# Fitting a helical minibinder to ureidoglycolate hydrolase

Our target was a bacterial ureidoglycolate hydrolase, with this sequence: MKTIKAQQLSNENFSPYGYFAKMQNPNSINFGTEPVKFYRDIIQIPVVSMENISFSICQVEKRDFIIQKIECHSRCYEGILPLDGDVFIHVAHSSQNNVYPFEAIQVFMVPQYTMVILKAGVWHHAPFAVNSTINTLIILPERTYANDCIRVDIPEEFQLQIIL

We began from an 89-residue, three-helix minibinder: MTRSFSADLESVVRDFISLLRQLARESGDRATYDSARRALRAALRARRRAQRNRGDDDRDDRLAAANRRLSRAMQRFFYLLARYRRAKR

The site on the target combined a nonpolar patch around Tyr100 and Phe102, a strand from Ile150 to Asp153 near Trp123, and polar loops bearing Arg75, Arg143, Asn147 and Asp148. The binder's third helix lay along that strand. Every structure and binding effect here was computed rather than measured.

Let's follow the mutants, comparing each with the best design up to that point, which I'll call the reference.

## 1. R85L

Given R85L, the model expected essentially unaltered binding. The binder's Arg85, late in helix 3, had lain against target Tyr100 and Phe158 and formed a salt bridge with Glu103. Leucine kept only Phe158, while a bridge appeared elsewhere, between binder Arg59 and target Glu51. The original bridge therefore looked dispensable, but the starting design remained the reference.

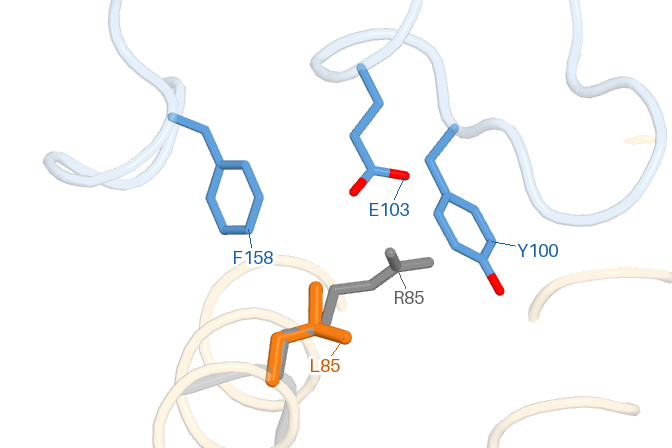
Here is R85L, with the old side chain in gray, the new one in orange, and target Tyr100, Glu103 and Phe158 in blue. Only one of the repeated predictions is pictured each time, with dashes for its possible hydrogen bonds; only those that persist from model to model count as bonds in the text.

## 2. L19E/L70K

L19E/L70K was expected to weaken binding greatly. The binder's Leu19, in helix 1, had rested on target Tyr100, and its Leu70, in helix 3, on target Ile150. With both replaced, the binder could not be placed reliably. Charges probably suited these nonpolar contacts poorly, though we cannot divide the blame between them.

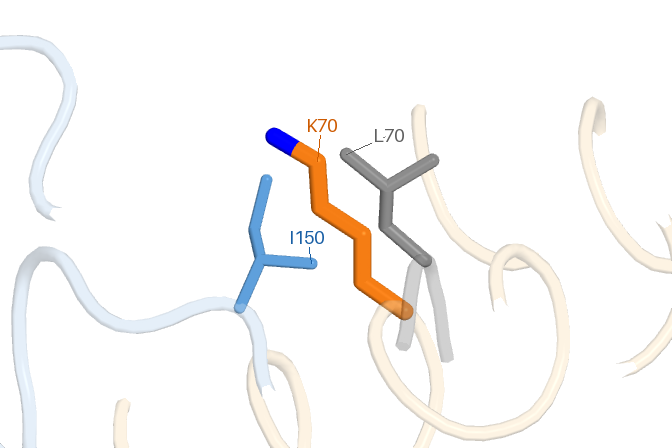
L70K is shown beside target Ile150.

## 3. Q51Y

Computationally, the binder carrying Q51Y bound more favorably than the reference. In helix 2, binder Gln51 had only grazed target Arg75. Tyrosine settled against that arginine and hydrogen-bonded to the backbone of target Asn147. A broad ring with a polar tip plausibly suited both jobs, outweighing a lost contact between binder Phe77 and target Tyr100. This mutant became the reference.

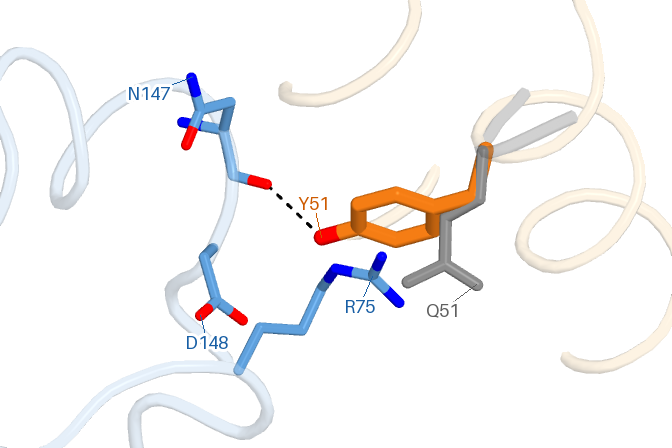
Q51Y appears with target Arg75, Asn147 and Asp148.

## 4. D15H/L19V

Given D15H/L19V, the model expected improved binding. In the binder's first helix, Asp15 had brushed target Gln96, and Leu19 by now lacked a consistent partner. Histidine lightly touched target Val99 and Tyr100, and valine just reached Tyr100. Elsewhere, binder Phe77 regained target Tyr100, and binder Asp60 packed against target Arg143. The benefit may have been indirect, and neither edit was tested alone. Both were carried forward.

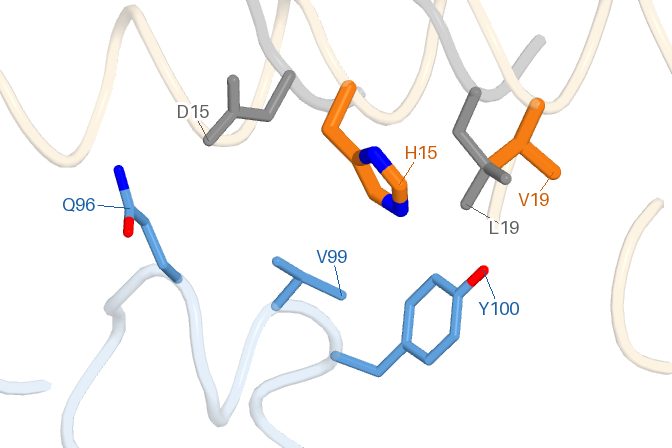
D15H/L19V is drawn with target Gln96, Val99 and Tyr100.

## 5. F5H/N67W

F5H/N67W was predicted to weaken binding sharply. At binder position 5, histidine met target Ala120, as phenylalanine had. In helix 3, tryptophan preserved Asn67's hold on the target's Asn147 backbone and Ile150, and spread onto Asp148 and Cys149. But notice the cost: binder Arg47 lost target Ser74 and Asp148, and binder Asp60 lost its hydrogen bond to target Asn147. The large ring may have disrupted this polar network, although His5 could also have contributed.

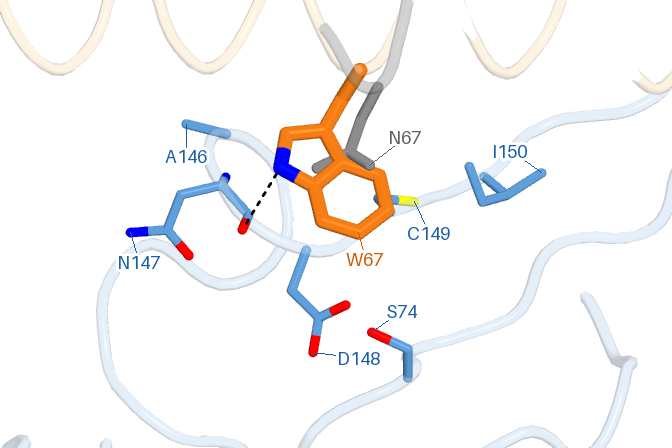
N67W is shown with target Ser74 and the stretch from Ala146 to Ile150.

## 6. S6T/L81M

Computationally, the binder carrying S6T/L81M bound comparably to the reference, and neither edit was kept. Binder Ser6 had skimmed target Ser74 and Arg75, while threonine found no lasting contact. In helix 3, methionine took over Leu81's packing against target Tyr100 and Phe102, suggesting that this aromatic patch accepted another nonpolar side chain of similar size.

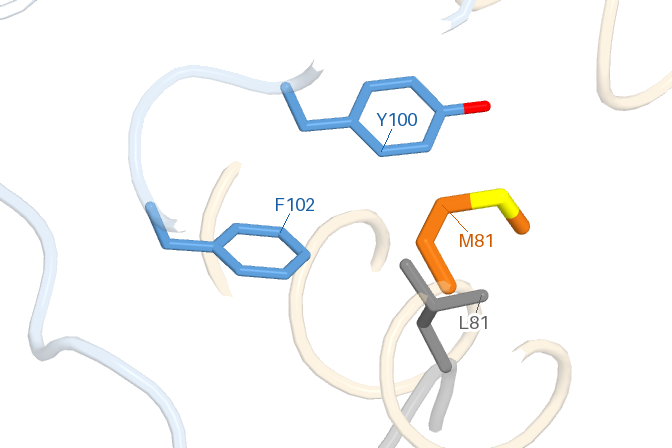
Here we see L81M with target Tyr100 and Phe102.

## 7. D8E/N67F

Given D8E/N67F, the model expected diminished binding. Binder position 8 gave up only a faint touch on target Ser94. At binder position 67, phenylalanine covered target Asn147 through Ile150 but could not make asparagine's hydrogen bond. The binder also lost Arg47's salt bridge and Tyr51's hydrogen bond. As with tryptophan, extra packing apparently came at the expense of polar contacts, though again a second edit was present.

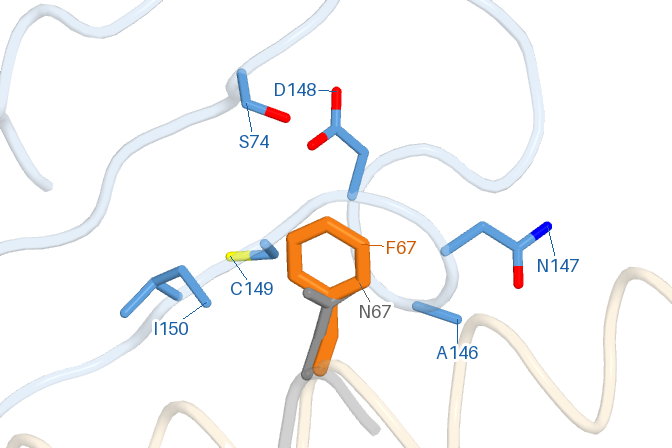
N67F appears alongside target Ser74 and Ala146 through Ile150.

## 8. F78R

F78R was expected to weaken binding severely. From helix 3, binder Phe78 had nestled among target Pro101, Phe102, Val152 and Pro155. With arginine there, the model found no trustworthy arrangement for the complex. The likely reason was the cost of taking a charge out of water and into a hydrophobic pocket.

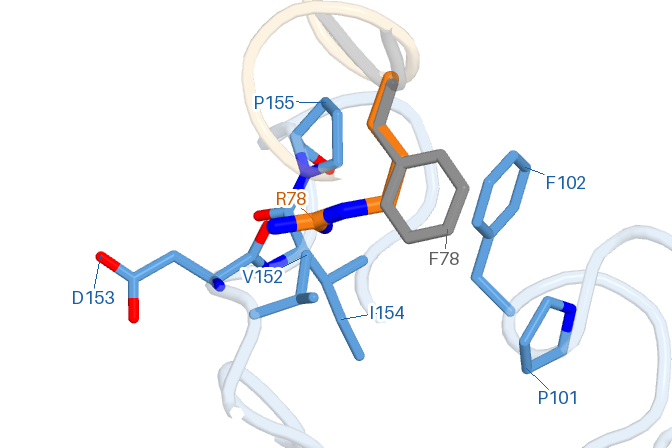
F78R is overlaid on the reference's pose, among target Pro101, Phe102 and Val152 through Pro155.

## 9. A82L/R85L

Computationally, the binder carrying A82L/R85L bound far less favorably than the reference. Binder Leu82 retained alanine's neighbors, target Pro155, Glu157 and Phe158, while binder position 85 traded target Glu103 and Phe158 for Tyr100. Meanwhile, binder Phe16 and Phe77 came off target Tyr100, and binder Phe78 off target Pro155. Since R85L alone had looked neutral in the starting design, I suspect that bulk at position 82, perhaps together with Leu85, shifted the helix.

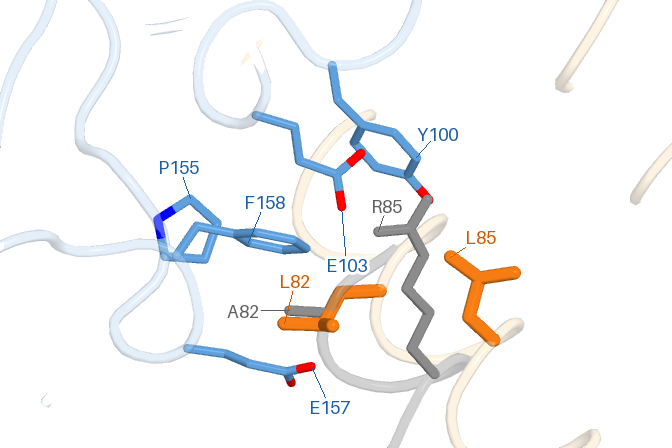
A82L/R85L is drawn with target Tyr100, Glu103, Pro155, Glu157 and Phe158.

## 10. M74K

Given M74K, the model expected greatly diminished binding. Binder Met74, midway along helix 3, had leaned on target Trp123, and the lysine mutant could not be positioned with confidence. Both side chains are long and flexible, so burying a charge seemed a likelier problem than size.

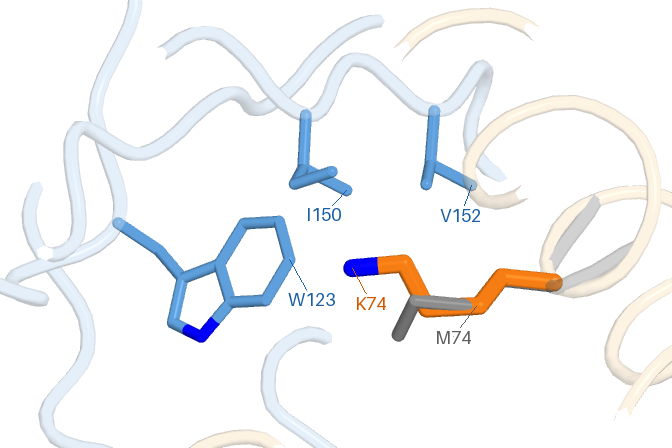
M74K is superimposed on the reference's pose, with target Trp123, Ile150 and Val152.

## 11. Y51K/D60Q

Y51K/D60Q was predicted to weaken binding drastically. Lysine surrendered binder Tyr51's packing and hydrogen bond and put a positive charge near target Arg75. Early in helix 3, glutamine still touched and hydrogen-bonded to target Arg143, but lacked binder Asp60's salt bridge to it and its bond to target Asn147. Both edits plausibly worsened the charge match with these arginine-bearing loops.

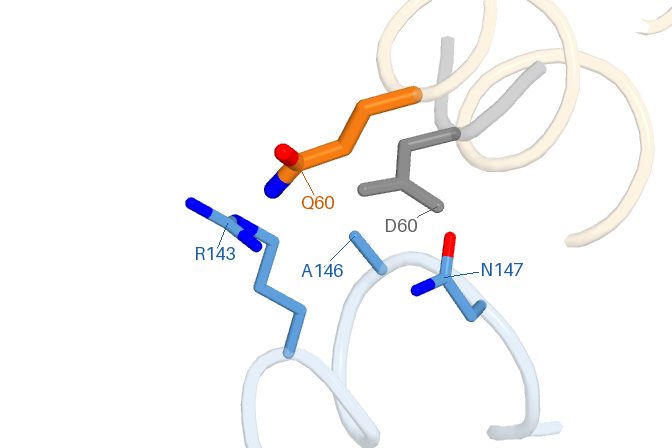
Here is D60Q with target Arg143, Ala146 and Asn147.

## 12. S71W

Computationally, the binder carrying S71W bound much less favorably than the reference. Binder Ser71 had hydrogen-bonded to the backbone of target Arg151, and with tryptophan no dependable binding geometry emerged. Where helix and strand came close enough for serine to bridge them, there was probably no room for an indole ring.

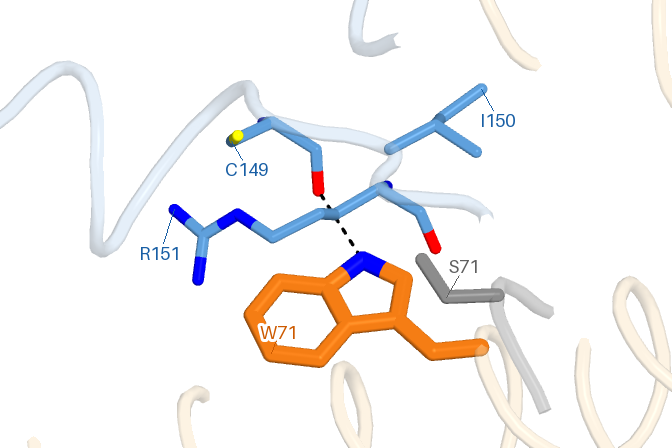
S71W is shown with target Cys149, Ile150 and Arg151.

## 13. Y51R/D60T

Given Y51R/D60T, the model expected reduced binding. Binder Arg51 still lay against target Arg75, but brought like charges together and lacked tyrosine's hydrogen bond. Binder Thr60 hardly reached target Arg143, Ala146 and Asn147. The retained packing at position 51 might explain why this mutant suffered less than Y51K/D60Q, but the paired edits left that open.

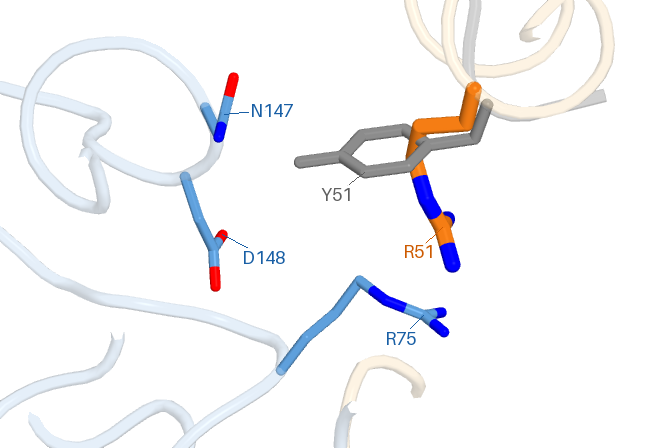
Y51R appears beside target Arg75, Asn147 and Asp148.

## 14. R47H/L81V

R47H/L81V was expected to weaken binding. In helix 2, binder Arg47 had hydrogen-bonded to target Ser74 and paired with Asp148. Histidine bonded to the target's Asn147 backbone instead, while binder Tyr51 and Asp60 lost their bonds to that residue. Binder Val81 still met target Tyr100 and Phe102, though binder Phe16 slipped off Tyr100. Shorter reach at either position, or the missing charge, could have been responsible.

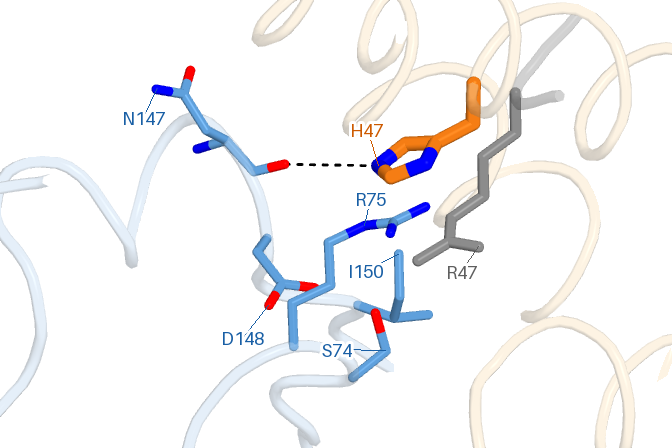
R47H is drawn with target Ser74, Arg75, Asn147, Asp148 and Ile150.

## 15. R54Q/R85N

Computationally, the binder carrying R54Q/R85N bound about as well as the reference, which stayed in place. Neither residue at binder loop position 54 engaged the target consistently. Binder Asn85 lost the bridge to target Glu103 and scarcely touched Phe158, while binder His15 gained a hydrogen bond to target Asn98. Once again, arginine at position 85 seemed optional.

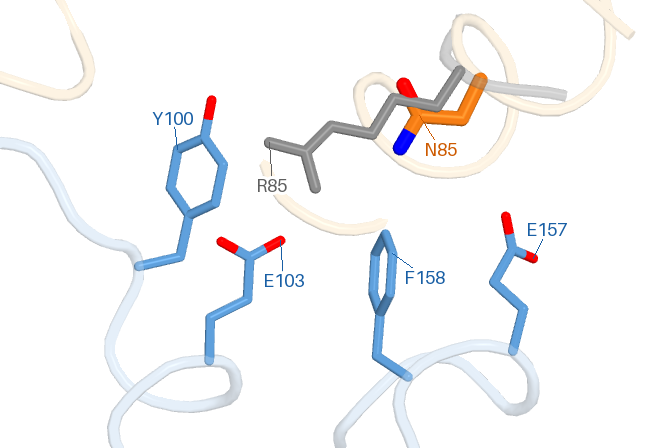
Here we see R85N with target Tyr100, Glu103, Glu157 and Phe158.

## 16. N53D/F78M

Given N53D/F78M, the model expected improved binding. Binder position 53, in helix 2, had no regular target partner before or after. At binder position 78, methionine kept target Phe102, Val152 and Pro155 and exchanged Pro101 for Ile154. The binder's Val12, Asn67 and Leu81 also picked up target Pro101, the Ala146 backbone and Phe158, respectively. A flexible nonpolar chain may have seated the binder better, though I cannot exclude a contribution from Asp53. Both edits entered the reference.

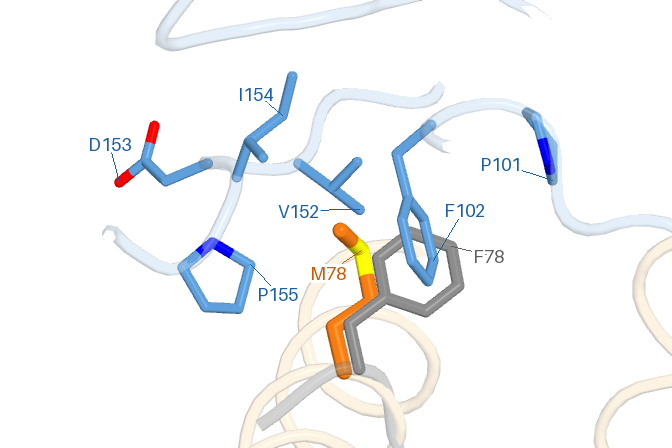
F78M is shown among target Pro101, Phe102 and Val152 through Pro155.

## 17. L81G/R85D

L81G/R85D was predicted to weaken binding greatly. Binder Leu81 had touched target Tyr100, Phe102 and Phe158, whereas glycine offered only a backbone hydrogen bond to Tyr100. Binder Asp85 also bonded to that tyrosine, abandoning target Glu103 and Phe158. Glycine probably left a gap and loosened the helix, while aspartate may have been unwelcome near the target's glutamates.

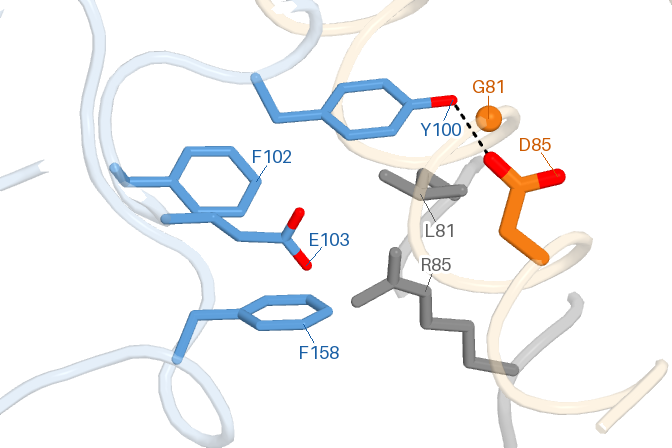
L81G/R85D appears with target Tyr100, Phe102, Glu103 and Phe158.

## What the predictions favored

The best design carried D15H/L19V/Q51Y/N53D/F78M. Its predicted binding was far better than that of the starting design, and its interface was modelled with confidence.

Here is its sequence: MTRSFSADLESVVRHFISVLRQLARESGDRATYDSARRALRAALRARRRAYRDRGDDDRDDRLAAANRRLSRAMQRFMYLLARYRRAKR

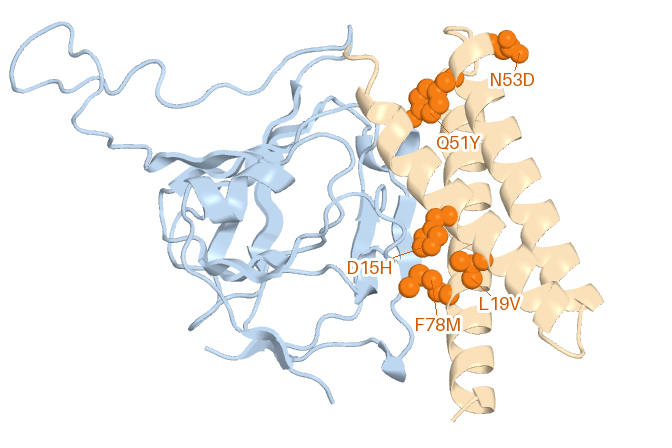
The whole final complex shows the target in pale blue, the binder in pale orange, and side chains that differ from the start as orange spheres.

So what did this target want? Along binder helix 3, the predictions favored nonpolar side chains: Leu70 on target Ile150, Met74 on target Trp123, methionine or phenylalanine at 78 in the pocket by target Val152, and leucine or methionine at 81 on the aromatic patch. Where that helix approached the target's backbone, they favored the compact, hydrogen-bonding Asn67 and Ser71.

At the polar loops, they favored binder Arg47 opposite target Asp148, binder Asp60 opposite target Arg143, and binder Tyr51 against target Arg75. The binder's His15 and Val19 helped as a pair near target Tyr100, while its position 85 tolerated neutral replacements.

As for what to avoid in the binder, single edits argued against positive charge at 74 or 78 and a large ring at 71. Paired edits argued, less directly, against charges at 19 and 70, aromatic rings at 67, bulk at 82, a shrunken side chain at 81, and a positive residue at 51 combined with the loss of Asp60.